# Substitutions in a minibinder against a Streptomyces leucine-rich repeat protein

The target was a leucine-rich repeat domain-containing protein from Streptomyces.

Target sequence: MIDQASVDLGTVVRHQELTRLYVGSCRRVSGLEALRELPHLTYLSLSDCEGPIDLTPLAGLENLTIHTYLNTPVRGAALFPPERLIRHR

Starting binder sequence: SLFSKFKPVIIPLPDKNGNGFIVIVFGGSGKITVPDKDGDIVPFPFKNAEEFEKIIKELEKNPDKFHPEIIEKLKELLEEFKEAEKEEEEQ

All structures and binding outcomes below were computed, and none has been measured experimentally.

## The binder's second strand and its surroundings

In step 1, N19K+V25F was predicted to be neutral, and the starting design remained the parent. Both positions lay along the binder's second strand, which paired with a target strand through backbone hydrogen bonds. Binder Asn19 had bonded to target Thr19 and Arg20, while binder Val25 had rested against target Ala5, Ser25 and Cys26. The variant could not be placed reliably, so it was unclear whether the larger side chains fitted.

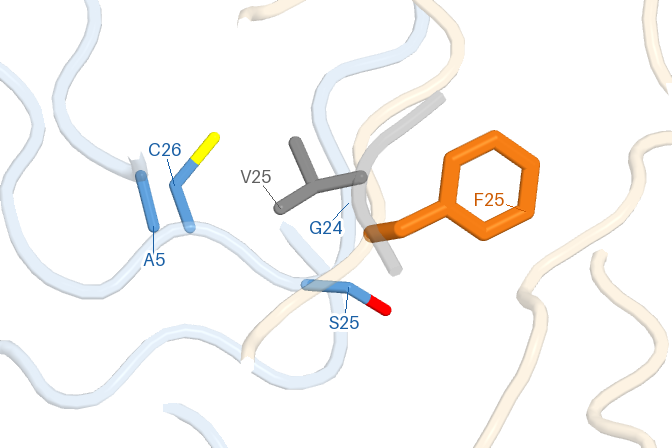
V25F near target Ala5, Gly24, Ser25 and Cys26, with the old side chain in gray, the new one in orange and target residues in blue. The close-ups each come from a single predicted structure, whose polar contacts are dashed; the description keeps to bonds found in a majority of the models.

Predicted binding was weaker in step 2, with F6H+P8L+N19R+S29Y. In the binder's loops, Pro8 had lain against target Ala5, Ser6 and Val7, whereas Phe6 and Ser29 had only grazed the target. The variant's placement was uncertain. Losing the rigid proline may have loosened its loop, but no substitution could be singled out.

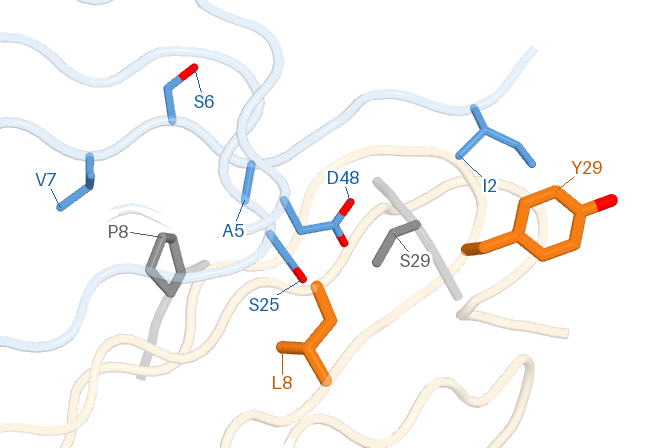
S29Y and P8L laid onto the parent's pose, near target Ala5, Ser6, Val7, Ser25 and Asp48.

Step 3, N19D+G28E+P35A+L59A, gave a poorer predicted binder. In the parent, binder Pro35 on the third strand met the ring of target Tyr22, loop residue Gly28 brushed target Ala5, and helical Leu59 had no lasting target contact. No dependable model of the complex emerged. Alanine would offer Tyr22 less surface than proline, although the added negative charges or a change in the binder's fold could also have mattered.

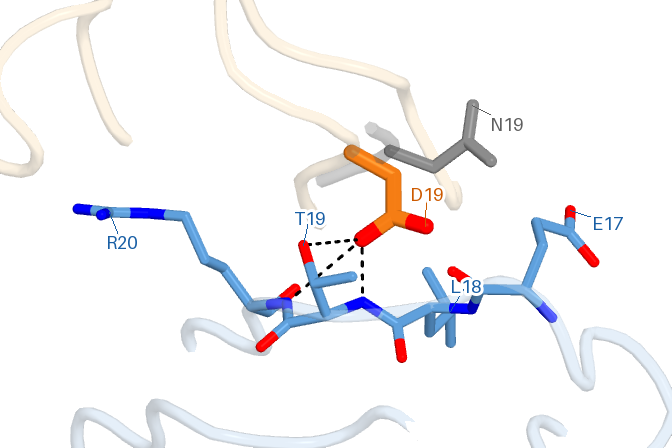
N19D beside target Glu17, Leu18, Thr19 and Arg20.

In step 4, F3H+F6K+P8Q+D15Q was predicted to be deleterious. It made the binder's N-terminal loop more polar and replaced first-strand Asp15, which had hydrogen-bonded to target Thr19. Binder Phe3 and Phe6 had contributed little direct contact, but Pro8 had covered the small target side chains Ala5 and Val7. Glutamine may suit that nonpolar patch less well, though the variant's position was too uncertain to tell.

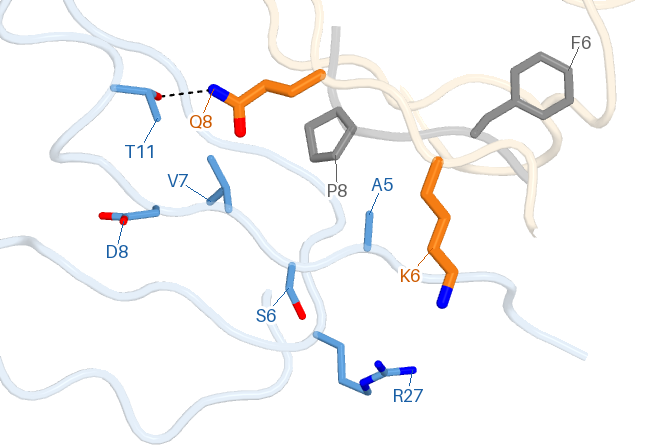
P8Q and F6K near target Ala5, Ser6, Val7, Asp8, Thr11 and Arg27.

F3H+P35W, in step 5, weakened predicted binding. Of the two binder residues, only Pro35 had made steady contact, with target Tyr22. The complex was not modelled with confidence. Tryptophan may have been too bulky for that site, but an indirect effect of losing Phe3 remained possible.

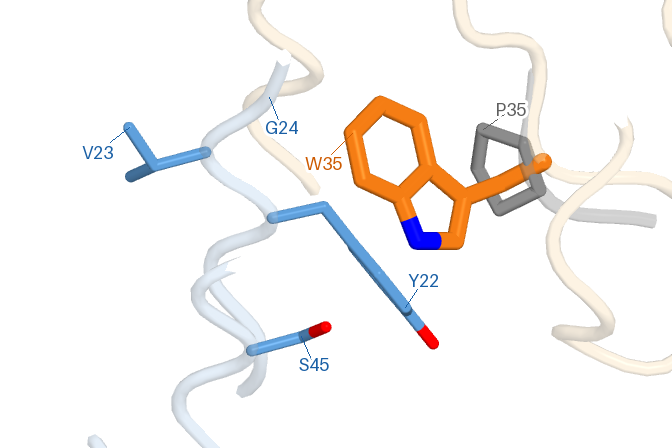
P35W near target Tyr22, Val23, Gly24 and Ser45.

Step 6 introduced P12V+G27E, and predicted binding was weaker. Neither binder Pro12, in the first strand, nor Gly27, in a loop, had touched the target consistently, and the variant had no trustworthy placement. The contacts did not explain the result, although replacing proline and glycine can alter backbone shape.

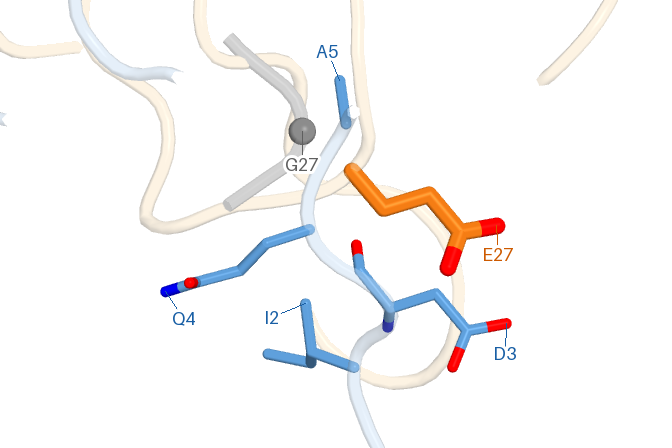
G27E laid onto the parent's pose, near target Ile2, Asp3, Gln4 and Ala5.

## Polar contacts around target Ser25, Asp48 and Glu17

The variant from step 7, N19D+T33R, was a poorer predicted binder. Binder Thr33, on the third strand, had hydrogen-bonded to target Ser25, and binder Asn19 to target Thr19 and Arg20. How the variant would sit was unresolved. A long arginine may not reproduce a short threonine's hydrogen bond, but its effect could not be separated from that of N19D.

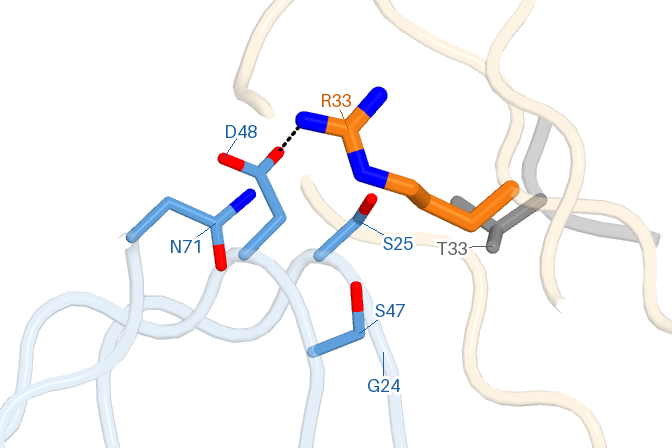
T33R near target Gly24, Ser25, Ser47, Asp48 and Asn71.

In step 8, K31R was predicted to be beneficial and became the parent. Binder Lys31, also on the third strand, had formed a salt bridge with target Asp48. Arginine kept the bridge and lay more closely against the aspartate, probably helped by its broad, flat guanidinium group. Elsewhere, binder Pro43 gained contact with target Leu70, while binder Val25 lost contact with target Ala5.

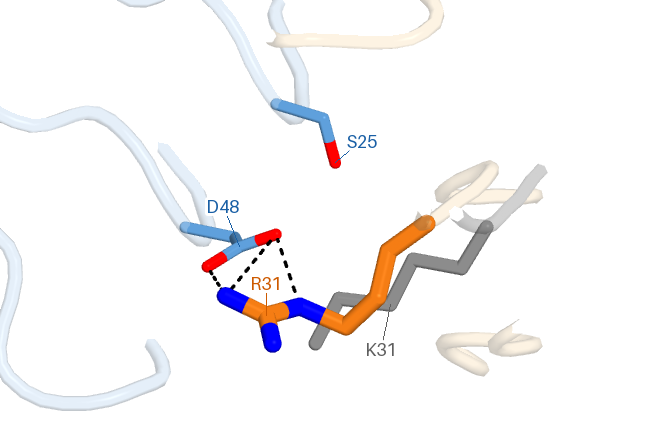
K31R beside target Ser25 and Asp48.

P14R left predicted binding essentially unchanged in step 9 and was not retained. Binder Pro14, in the first strand, had made no steady target contact, whereas arginine reached target Glu17 to form a salt bridge. Binder Pro8 and Gly20 also gained contacts, and binder Ile41 lost one with target Ser47. The new ion pair may have been too exposed to water to add much.

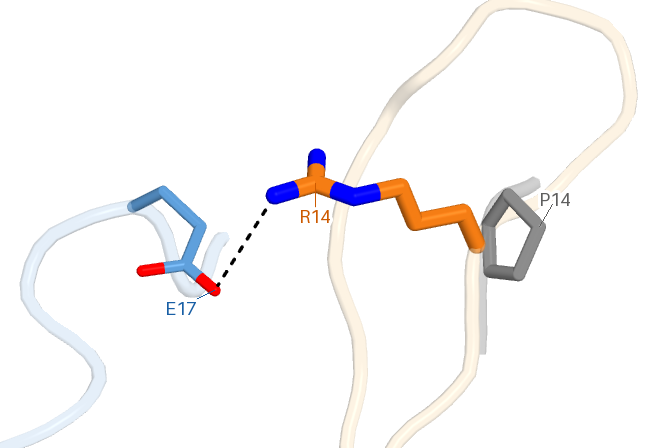
P14R beside target Glu17.

## The paired strands

Predicted binding was far stronger in step 10, with K7P+P14R+F21I+I32Y, which became the parent. Binder Pro7 settled against target Gln4, which Lys7 had only skimmed, and binder Arg14 again paired with target Glu17. Binder Tyr32, like the isoleucine before it, scarcely reached target Ser25. The largest difference was at binder position 21. Phenylalanine had occupied a mostly hydrophobic patch formed by target Val12, His15, Leu18 and Leu21, but isoleucine lay against target Arg20 and Tyr22, on the opposite face of the paired strands.

Relative to the starting model, the binder strand had slipped by one residue. Binder Gly20 now bonded to the backbone of target Thr19 and Arg20, and binder Ile24 paired with target Tyr22 and Gly24, as Val23 once had. Isoleucine favors strands and may have supported this register, but the gain belonged to the combination, and P14R alone had been predicted to be neutral.

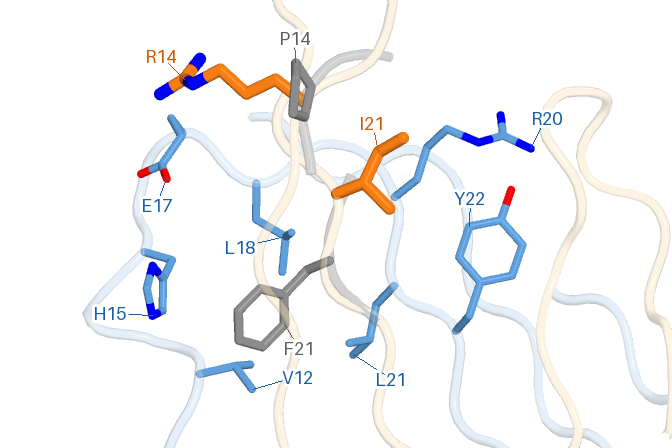
F21I and P14R with target Val12, His15, Glu17, Leu18, Arg20, Leu21 and Tyr22.

In step 11, P7I+V25T produced a poorer predicted binder. Binder Ile7 kept the contact with target Gln4, and binder Thr25 touched target Gly24 as lightly as valine had. Farther away, binder Pro43 lost its contact with target Leu70. The local contacts offered no explanation, though a more flexible loop or a more polar strand may have contributed.

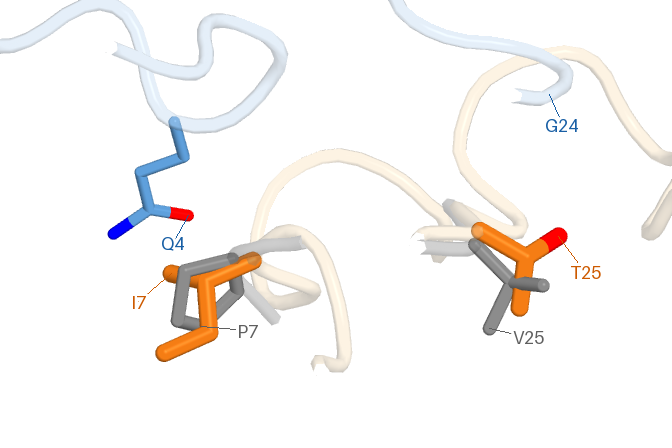
P7I and V25T near target Gln4 and Gly24.

Step 12, S4L+N19S+I24M+P35M, was predicted to be strongly deleterious. Binder Ile24 had been central to the pairing, with its side chain nestled among target Val7, Leu21 and Val23. Binder Asn19 and Pro35 had touched target Thr19 and Tyr22, respectively, while Ser4 was peripheral. The variant could not be positioned with confidence. Flexible methionines may have been poor replacements for compact isoleucine and proline, but neither was tested alone.

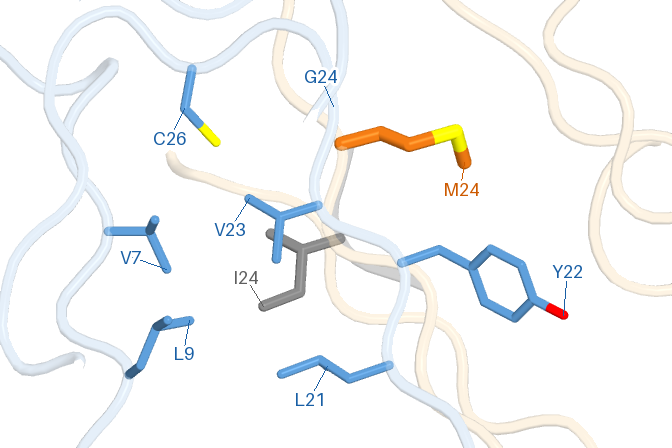
I24M among target Val7, Leu9, Leu21, Tyr22, Val23, Gly24 and Cys26.

## The surface around target Tyr22 and Tyr69

With I41Y in step 13, predicted binding was much weaker. Binder Ile41, on the fourth strand, had sat against target Tyr22 and Tyr69. Tyrosine kept both contacts, extended to target Ser45 and Ser47, and hydrogen-bonded to Ser45, while binder Thr33 lost contact with target Gly24. The rigid ring may have displaced the neighboring sheet, so that a broader local contact came at the expense of overall fit.

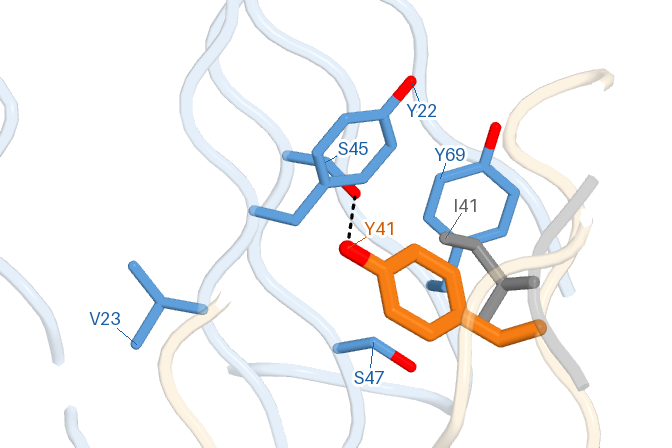
I41Y with target Tyr22, Val23, Ser45, Ser47 and Tyr69.

I41M, in step 14, was predicted to be neutral and was not carried forward. Methionine preserved the contacts with both target tyrosines, reached target Ser47 and made a hydrogen bond to Tyr69 involving the backbone. However, binder Arg14 lost its salt bridge with target Glu17, and binder Pro43 parted from target Leu70. The site appeared to accommodate a flexible nonpolar chain more readily than an aromatic ring.

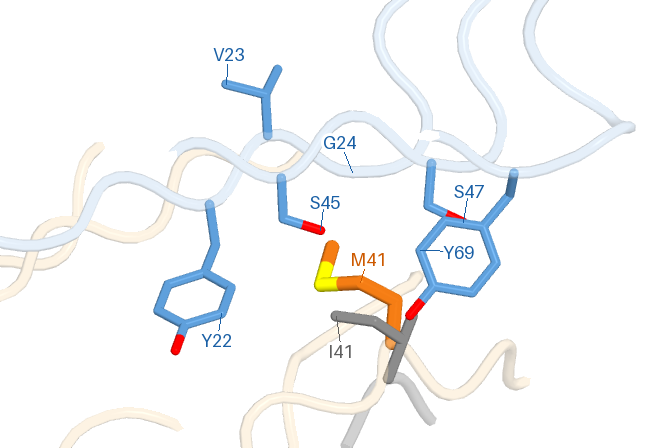
I41M with target Tyr22, Val23, Gly24, Ser45, Ser47 and Tyr69.

In step 15, G39A sharply weakened predicted binding. Binder Gly39, in the fourth strand, had only brushed target Tyr22 and Tyr43, and the variant yielded no reliable placement. Such light contact did not account for the effect. The position may require a backbone conformation accessible mainly to glycine, or lack room for a methyl group.

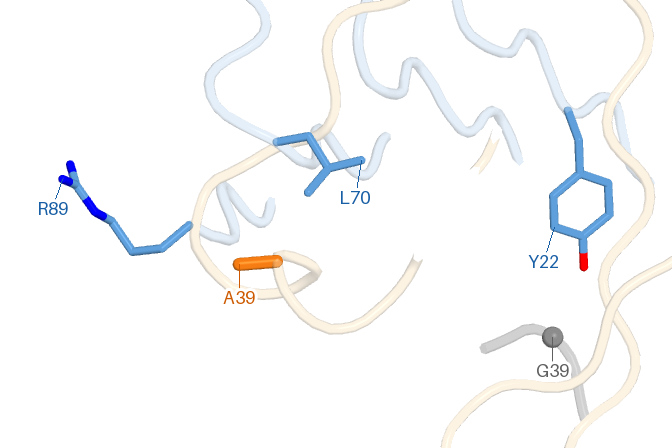
G39A laid onto the parent's pose, near target Tyr22, Leu70 and Arg89.

Step 16, S4D+P35A, gave a far poorer predicted binder. Binder Ser4 had made marginal contact with target Gln4, while Pro35 had rested on target Tyr22. The variant's position was uncertain. Every variant lacking Pro35 had weaker predicted binding, which suggested a role for its ring, although each also carried other substitutions.

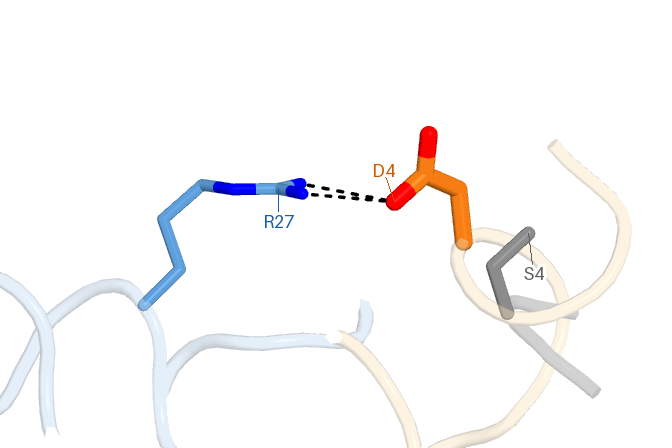
S4D near target Arg27.

V23L+I41S was predicted to be highly deleterious in step 17. Binder Val23, on the second strand, and Ile41 had both contacted target Tyr22, with Ile41 also meeting Tyr69. No credible pose was obtained. Serine would leave these rings with little nonpolar cover, and leucine favors strands less than valine does, so either change could have been responsible.

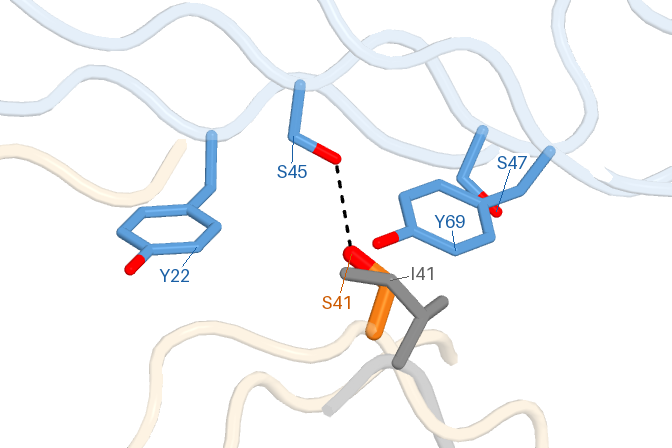
I41S near target Tyr22, Ser45, Ser47 and Tyr69.

## The strand end beside target Thr19

In step 18, G20N+S29Q strengthened predicted binding and was retained. Binder Asn20 kept glycine's backbone hydrogen bonds to target Thr19 and Arg20 and added contact with target Glu17. Neighboring binder Asn19 now hydrogen-bonded to Thr19 instead of simply resting on it, and touched Arg20, while binder Arg14 lost its salt bridge. Binder Gln29 came lightly into contact with target Ser25, Arg27, Asp48 and Glu50, where serine had made no steady contact. A better-supported strand end was a plausible cause, but neither substitution was isolated.

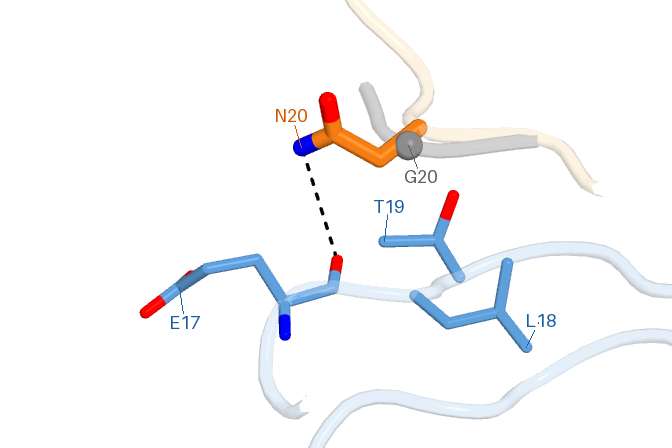
G20N beside target Glu17, Leu18 and Thr19.

## The resulting interface

The best design overall came from step 18 and carried K7P+P14R+G20N+F21I+S29Q+K31R+I32Y. It was a far better predicted binder than the starting design, and its interface was modelled with confidence.

Final binder sequence: SLFSKFPPVIIPLRDKNGNNIIVIVFGGQGRYTVPDKDGDIVPFPFKNAEEFEKIIKELEKNPDKFHPEIIEKLKELLEEFKEAEKEEEEQ

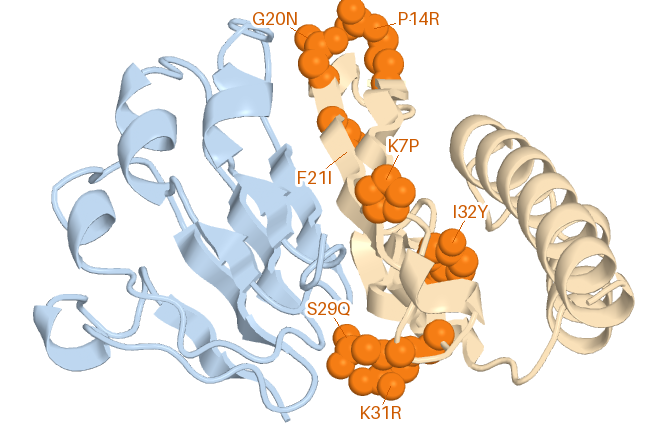
The final complex, with the target in pale blue, the binder in pale orange and side chains that differ from the start as orange spheres.

The predictions favored a binder strand whose backbone paired with the target from Thr19 to Gly24, through binder Asn20, Ile22, Ile24 and Phe26. One face of this strand carried hydrophobic side chains. Binder Ile22 filled the patch at target Val12, His15, Leu18 and Leu21, Ile24 met target Val7, Leu21 and Val23, and Phe26 joined Pro8 over target Ala5 and Cys26.

On the other face, the models favored compact nonpolar residues around target Tyr22, namely binder Ile21, Val23, Pro35 and Ile41. Ile41 also met target Tyr69, with binder Pro43 against target Leu70. Polar residues suited the edges: binder Arg31 paired with target Asp48, Thr33 with target Ser25, and Asn19 and Asn20 with target Thr19.

The predictions argued against tyrosine at binder position 41, where methionine was tolerated, and against even alanine at position 39. Less directly, they discouraged replacing binder Pro8, Ile24, Thr33 or Pro35. Extra contacts, including the salt bridge to target Glu17, did not by themselves strengthen predicted binding.